The target is UPF0102 protein DDW89_05570, from Gammaproteobacteria: MSGSGAQAEDIALEHLLGRGLQLITRNYRCRGGEIDLIMSDKQILVFIEVRHRTRTDFGTPEATVSHSKRRRLVLAARTYLYTHLMYAARPMRFDVLAIQGPLLERRIRWVQNAFASDE

The starting design is a 63-residue minibinder: MNFALEFAKQQVKNDDDLKEFLKRLSKTLSDDEIKKYIKYFAKKGDYYFAKKLLEILERRAKQ

This is the structural model for those sequences.
């Protein structure tokens, strides 16, 4: 599994590790959904979507996640939590880690609480 | 901020799932955590689930 998507995920992971988050798992997949990174921020369980765009499209913020992508991410998080109840007592959030530009000249934007789970 | 338990509960589809879910919660959560969730779900109007959580505490107290 190599390619620019895998490199972007590695960059995102290294960035978030440098910010003090701890990795729980990556590339979690279930029927109907997937999560790029699952990490902890102290006691908070963080489900992270990694986005990479070499160029910014006009009219679309770099950290925006489509409705269908949000639904798939939320479904995957529900499935993950149902099967891993050791995390049941934790607060949780959804983040977006946006990488813009060529990977060698990238800019990183970490958007915490990028969307609510009740949509 | 949502709690993971509320999210996991959304995957419970029927009574058999609920029984298994509660058994797993009983093995995982402390009394203090269960008490917190009893209050949480009661405030949200989910009295049935709050009662099921209370039953875990009652069972533990009798063991």
């Amino acid at each position: 599994m190599s390619g620019s998507g895998a490199q972007a995920e590695d960059i995102a992971l290294e960035h978030l590790l440098g910010r003090g988050l701890q990795l729980i798992t990556r590339n979690y997949r279930c029927r109907g959904g997937e999560i790029d990174l699952i990490m902890s921020d102290k006691q908070i369980l963080v489900f992270i979507e990694v986005r990479h765009r070499t160029r910014t499209d006009f009219g679309t913020p770099e950290a925006t996640v489509s409705h269908s992508k949000r639904r798939r991410l939320v479904l995957a998080a529900r499935t993950y939590l149902y099967t891993h109840l050791m995390y049941a007592a934790r607060p949780m959030r959804f983040d977006v880690l946006a990488i813009q530009g060529p990977l060698l000249e990238r800019r990183i934007r970490w958007v915490q609480n990028a969307f609510a789970s009740d949509e | 901020m949502n709690f993971a338990l509320e999210f996991a509960k959304q995957q419970v589809k029927n009574d058999d799932d609920l029984k298994e879910f509660l058994k797993r919660l009983s093995k995982t959560l402390s009394d203090d955590e269960i008490k917190k969730y009893i209050k949480y779900f009661a405030k949200k109007g989910d009295y049935y689930f709050a009662k099921k959580l209370l039953e875990i505490l009652e069972r533990r107290a009798k063991q």

The site centres on a helical stretch of the target from Val74 to Ala88, which continues through a loop at Ala89 and Arg90 into a strand from Pro91 to Phe94. In the starting design, the backbones of binder Asn2, Ala4 and Leu5 form hydrogen bonds with those of target Met92, Arg90 and Ala88, respectively. The binder's first helix lies against target Arg78, Thr79, Leu81 and Tyr82, its second covers Tyr82 and Leu85, and its third reaches Ala88 and Ala89.

All structures and binding effects are computed rather than measured, and may be mistaken. Each mutant is made from and compared with the working design, the best sequence up to that point.

## Mutant 1: p.Asp17Met

The substitution p.Asp17Met, in the binder's second helix, gives a better predicted binder. Both the aspartate and the methionine only graze target Tyr82, so no new contact explains the gain. An uncharged, flexible side chain may suit the edge of this aromatic surface better than a carboxylate, which prefers to stay hydrated. Met17 enters the working design.

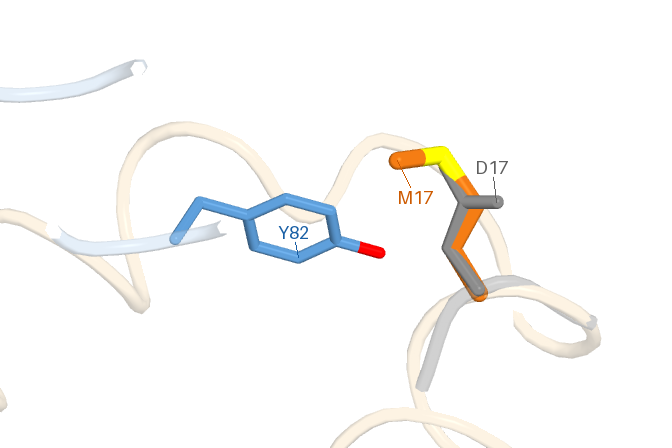
The p.Asp17Met substitution beside target Tyr82, with the old side chain in gray, the new one in orange and the target in blue. In every panel, a dashed line is a polar contact in that particular model; a bond that most other predictions lack is treated as absent in the text.

## Mutant 2: p.Phe3Gln + p.Glu20Asp

Combining p.Phe3Gln + p.Glu20Asp, in the N-terminal loop and second helix, yields a better predicted binder. Binder Phe3 rests on target Pro91, whereas Gln3 only brushes Arg90, Pro91 and Met92. Binder Glu20 has no lasting contact with the target, and Asp20 just reaches Tyr82.

Elsewhere, binder Asn2 settles against target Met92, and binder Tyr37 loses its hydrogen bond to the backbone of target Ala88. This comparison cannot divide the credit between the substitutions, and both are carried forward.

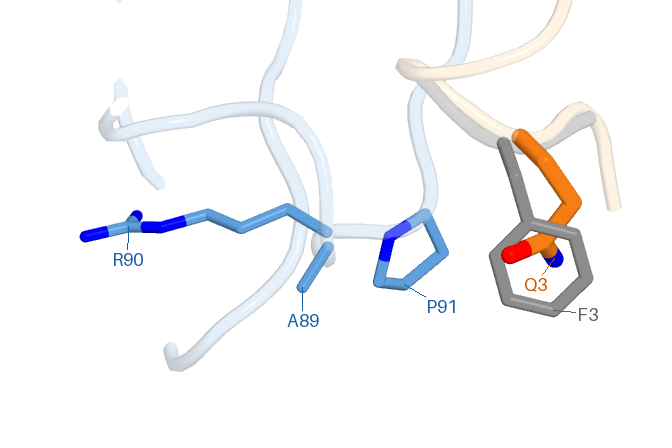
The p.Phe3Gln substitution with target Ala89, Arg90 and Pro91.

## Mutant 3: p.Asn2Lys

With p.Asn2Lys in the N-terminal loop, the mutant is a poorer predicted binder. Lysine keeps the backbone hydrogen bond and packing with target Met92 and adds a salt bridge to target Asp118. The hydrogen bond from binder Tyr37 also returns.

These contacts do not account for the decline. An exposed salt bridge often gains little over hydration, and may here fail to repay the cost of ordering a long side chain. The working design keeps Asn2.

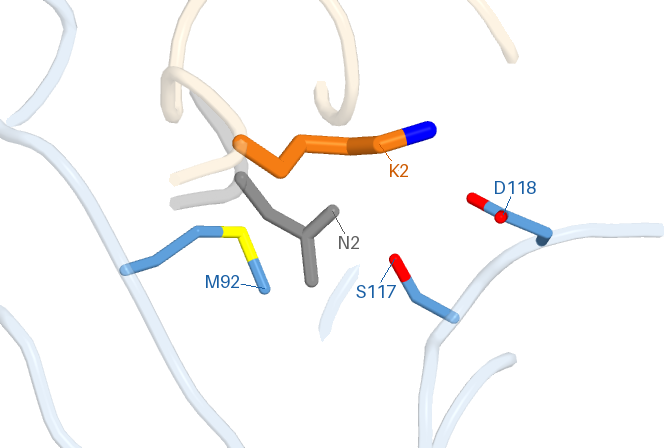
The p.Asn2Lys substitution with target Met92, Ser117 and Asp118.

## Mutant 4: p.Gln3Phe

Restoring the original loop residue through p.Gln3Phe produces a poorer predicted binder. Like glutamine, the phenylalanine now makes only glancing contact with target Arg90 to Met92, and it also skims Ala89. Binder Asn2 loses its packing against target Met92.

Because binder Asp20 stays in place, this mutant isolates position 3 and shows that glutamine is favored there in its own right. A polar side chain plausibly suits a position where a ring finds little surface to cover. Gln3 is retained.

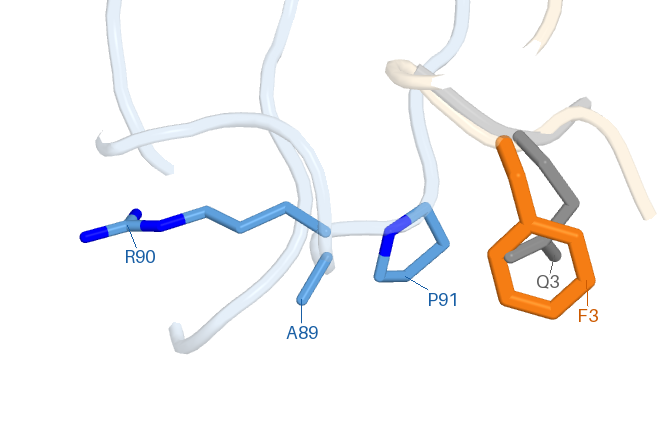
The p.Gln3Phe substitution with target Ala89, Arg90 and Pro91.

## Mutant 5: p.Asn2Gln + p.Phe21Tyr

The mutant carrying p.Asn2Gln + p.Phe21Tyr is a far poorer predicted binder. In the binder's loop, Gln2 preserves the backbone bond to target Met92 but trades packing on that residue for a hydrogen bond to target Ser117. In the second helix, Tyr21 lies on target Tyr82 and Leu85, as phenylalanine does.

Binder Met1 gains contact with target Arg93 and the binder's Tyr37 hydrogen bond reappears, while binder Gln11 no longer fits closely against target Thr79. The longer amide, the new hydroxyl near a hydrophobic patch, or both could be responsible. Neither substitution is kept.

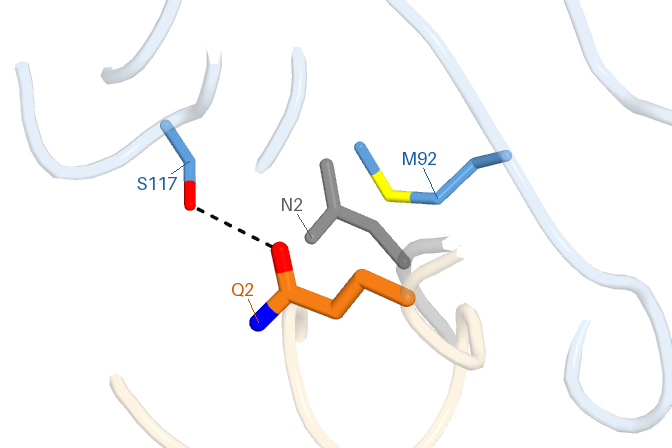
The p.Asn2Gln substitution with target Met92 and Ser117.

## Mutant 6: p.Gln11Leu

In the first helix, p.Gln11Leu makes a much poorer predicted binder. Binder Gln11 sits among target Arg78, Thr79 and Tyr82 and forms a hydrogen bond with Thr79. Leucine touches the same residues but cannot make that bond, which probably leaves the threonine hydroxyl covered without a partner. A new contact between binder Thr28 and target Met86 does not compensate, nor does the restored bond from binder Tyr37. Gln11 stays.

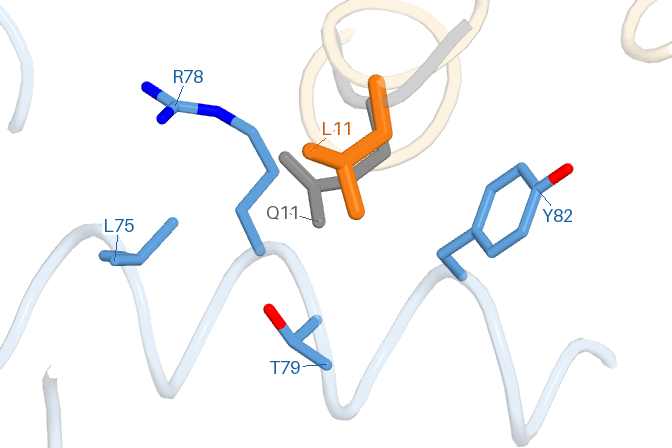
The p.Gln11Leu substitution with target Leu75, Arg78, Thr79 and Tyr82.

## Mutant 7: p.Ala4Phe + p.Ala8Lys

Introducing p.Ala4Phe + p.Ala8Lys into the first helix results in a far poorer predicted binder. In the working design, binder Ala4 nestles against target Leu81 and Ala88 while its backbone bonds to Arg90, and binder Ala8 meets target Leu81 and Tyr82.

The mutant cannot be placed reliably on the target, so its contacts are unknown. The alanines probably allow a close approach that larger side chains obstruct, although the effects of the ring and the lysine cannot be separated. Both alanines remain.

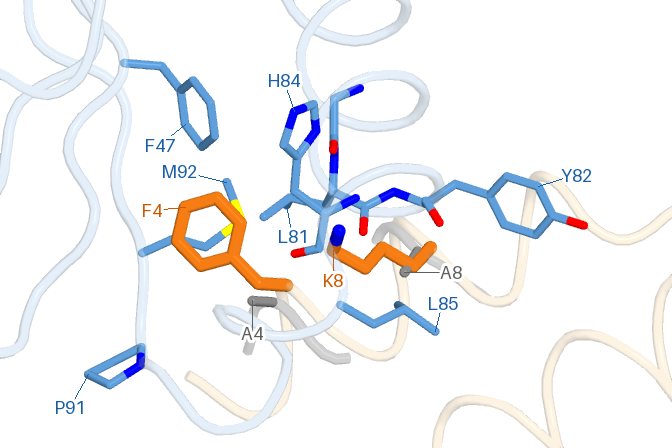
The p.Ala4Phe + p.Ala8Lys mutant laid onto the working design's pose, with target residues including Tyr80, Leu81, Tyr82, Leu85, Pro91 and Met92.

## Mutant 8: p.Ala8Met

The single substitution p.Ala8Met gives a much poorer predicted binder. Methionine retains the alanine's contacts with target Leu81 and Tyr82 and extends to Leu85 and Ala88, but binder Gln11, a helical turn away, loses its packing on target Thr79.

The extra bulk may wedge the first helix out of its preferred seat. Touching more of the target need not mean fitting it better, even when the added side chain is hydrophobic. The working design keeps Ala8.

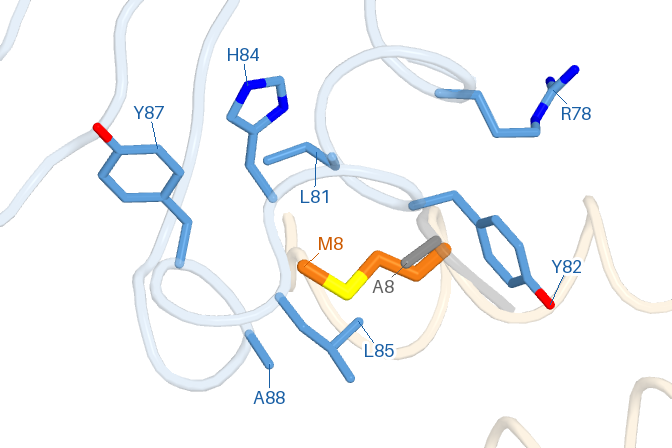
The p.Ala8Met substitution with target residues including Leu81, Tyr82, Leu85 and Ala88.

## Mutant 9: p.Phe7Leu + p.Arg24Gln

Together, p.Phe7Leu + p.Arg24Gln make a poorer predicted binder. From the first helix, binder Phe7 spans target Val74, Ala77, Arg78, Leu81, Met92, Phe94 and Ser117. The smaller leucine no longer reaches Val74, Phe94 or Ser117.

In the second helix, binder Gln24 still leans on target Leu85 but lacks the arginine's hydrogen bond to the backbone of target Tyr82. Either loss could explain the result, which comes despite the return of the binder's Tyr37 bond. Neither substitution is adopted.

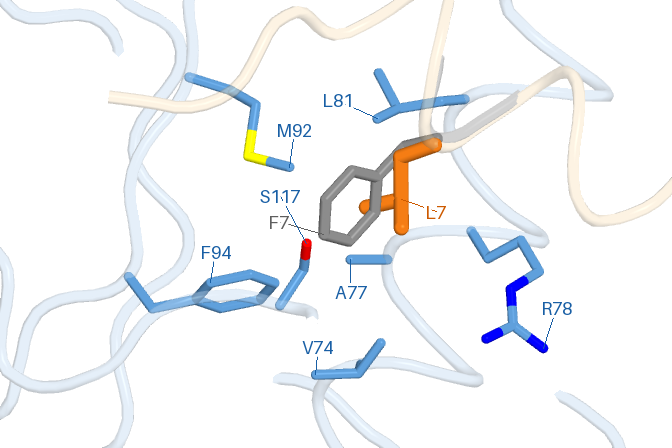
The p.Phe7Leu substitution with target Val74, Ala77, Arg78, Leu81, Met92, Phe94 and Ser117.

## Mutant 10: p.Arg24Lys

The p.Arg24Lys mutant is a far poorer predicted binder. Lysine conserves the positive charge and the contact with target Leu85, yet the hydrogen bond to the target's Tyr82 backbone disappears. Binder Tyr37 again regains its bond.

Charge alone therefore seems insufficient at this second-helix position. The reach and planar hydrogen-bond donors of arginine probably engage the backbone carbonyl in a way that neither lysine nor glutamine reproduces. Arg24 is retained.

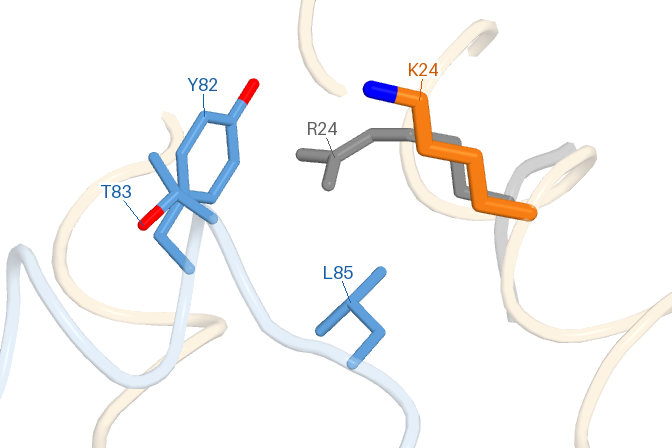
The p.Arg24Lys substitution with target Tyr82, Thr83 and Leu85.

## Mutant 11: p.Met1Tyr

At the binder's N terminus, p.Met1Tyr leads to a poorer predicted binder. Methionine lies against target Ile44 and Pro91. Tyrosine keeps these contacts and adds target Arg93 and Asn113, and the binder's Tyr37 bond re-forms. The contacts offer no clear reason for the decline, though a flexible chain may adapt to this strand surface more easily than a rigid ring. Met1 stays.

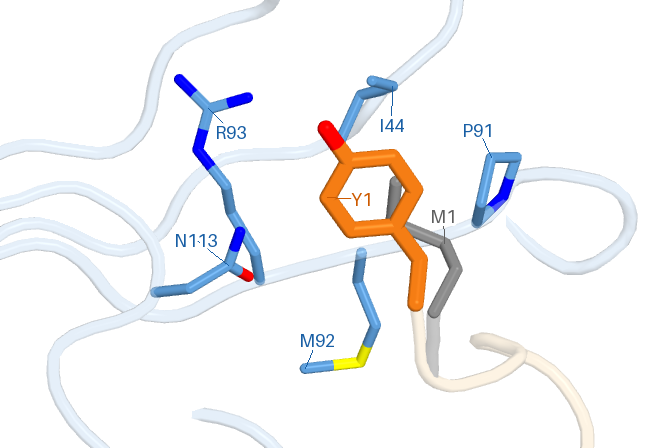
The p.Met1Tyr substitution with target Ile44, Pro91, Met92, Arg93 and Asn113.

## Mutant 12: p.Leu5Met

Near the start of the first helix, p.Leu5Met yields a much poorer predicted binder. The backbone hydrogen bond to target Ala88 survives, and binder Tyr37 bonds to that residue once more, but methionine loses the packing that leucine makes there. The branched shape of leucine appears to matter beyond its hydrophobicity. The working design keeps Leu5.

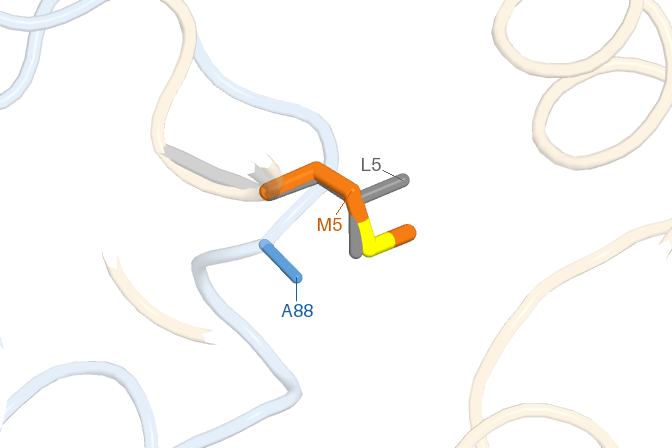
The p.Leu5Met substitution with target Ala88.

## Mutant 13: p.Phe7His

With p.Phe7His, the design becomes a far poorer predicted binder. Histidine forms a hydrogen bond with target Arg78 and stays against Arg78 and Met92, but gives up Val74, Ala77, Leu81, Phe94 and Ser117. Binder Gln10 loses its own hydrogen bond to target Arg78, and binder Tyr37 comes away from target Ala89.

This largely nonpolar patch between the target's helix and strand seems to need a large hydrophobic ring, a reading consistent with the shorter reach of leucine in mutant 9. Phe7 remains.

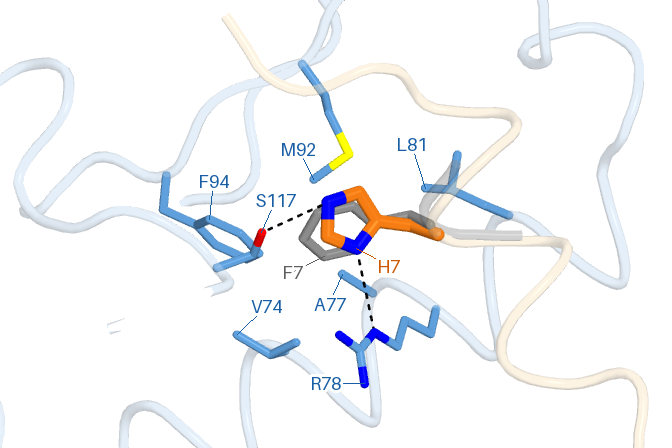
The p.Phe7His substitution with target Val74, Ala77, Arg78, Leu81, Met92, Phe94 and Ser117.

## Mutant 14: p.Asn2Ile

The loop substitution p.Asn2Ile produces a much poorer predicted binder. Isoleucine maintains both the backbone bond and the packing with target Met92, and the binder's Tyr37 bond returns, so the contacts leave the result unexplained.

Asparagine readily adopts unusual backbone angles and often stabilizes the start of a helix. Such a local structural role would also fit the lysine and glutamine mutants at this position, although the latter carries a second change. Asn2 is kept.

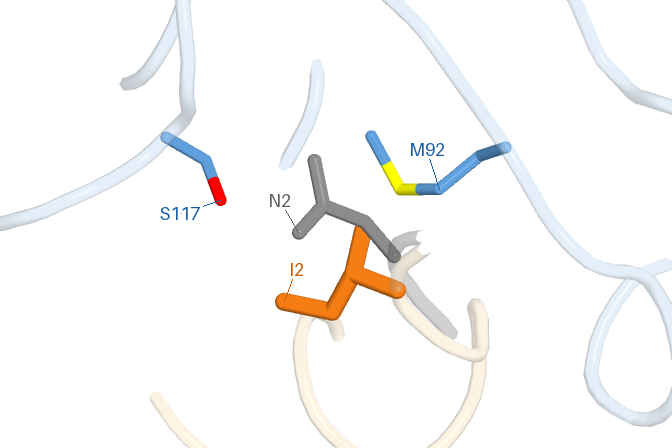
The p.Asn2Ile substitution with target Met92 and Ser117.

## Mutant 15: p.Tyr37Phe

In the third helix, p.Tyr37Phe gives a better predicted binder. Both rings rest on target Ala89, and the only change elsewhere is that binder Asn2 loses its packing against target Met92, so no added contact explains the gain.

In the working design, the tyrosine makes no hydrogen bond to target Ala88, and that bond's return in many poorer mutants suggests it is worth little. Removing the hydroxyl may spare the cost of partly burying a polar group. Phe37 joins the working design.

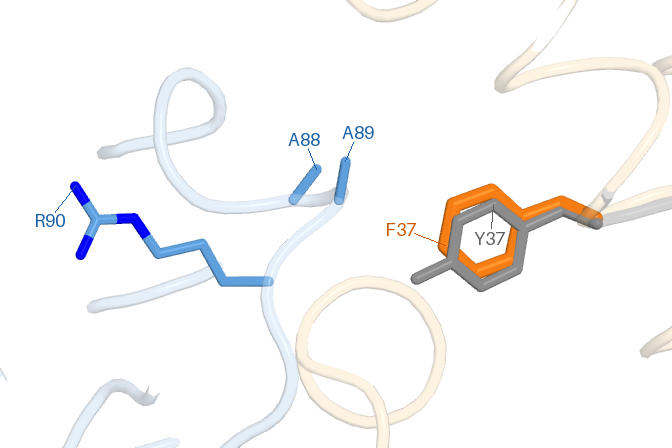
The p.Tyr37Phe substitution with target Ala88, Ala89 and Arg90.

## Mutant 16: p.Leu5Arg

The p.Leu5Arg mutant is a far poorer predicted binder. Binder Leu5 holds target Ala88 through both packing and a backbone hydrogen bond, whereas the arginine mutant has no dependable modelled position from which to read contacts. A long, charged side chain probably cannot reproduce the compact fit of leucine, which methionine also fails to match. The substitution is not carried forward.

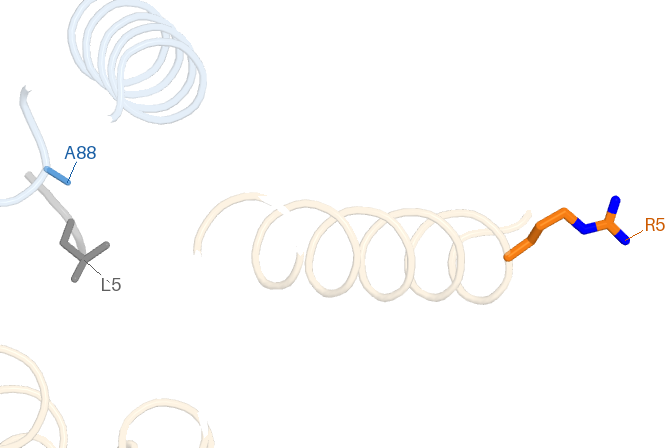
The p.Leu5Arg mutant laid onto the working design's pose, with target Ala88.

## The final design and what the target favors

The best design overall carries p.Phe3Gln + p.Asp17Met + p.Glu20Asp + p.Tyr37Phe: MNQALEFAKQQVKNDDMLKDFLKRLSKTLSDDEIKKFIKYFAKKGDYYFAKKLLEILERRAKQ

It is a far better predicted binder than the starting design, and its interface is modelled with confidence. Its substitutions lie around the margin of the interface and leave the central residues unchanged.

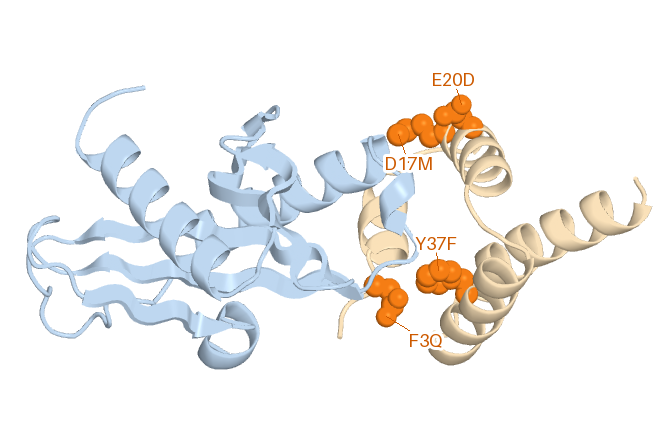
The whole final complex, with the target in pale blue, the binder in pale orange and the side chains that differ from the starting design as orange spheres.

The predictions favor a binder whose backbone at positions 2, 4 and 5 pairs with target Met92, Arg90 and Ala88, with asparagine at 2 and branched, nonpolar leucine at 5. Along the first helix, they favor phenylalanine at 7 to span target Val74, Leu81, Met92 and Phe94, and glutamine at 11 to bond with target Thr79. A small side chain is preferred at 8 and possibly at 4, which is changed only alongside 8. In the second helix, arginine at 24 is favored for reaching the backbone of target Tyr82, while binder Phe21 and Leu25 cover target Leu85.

At the margin, the predictions prefer methionine at binder positions 1 and 17, polar glutamine at 3 and a ring without a hydroxyl at 37. They disfavor added bulk where the first helix meets target Leu81, a smaller polar ring at 7, and replacements that forfeit the hydrogen bonds at 11 or 24. Extra contacts alone, including a salt bridge to target Asp118, do not ensure stronger predicted binding.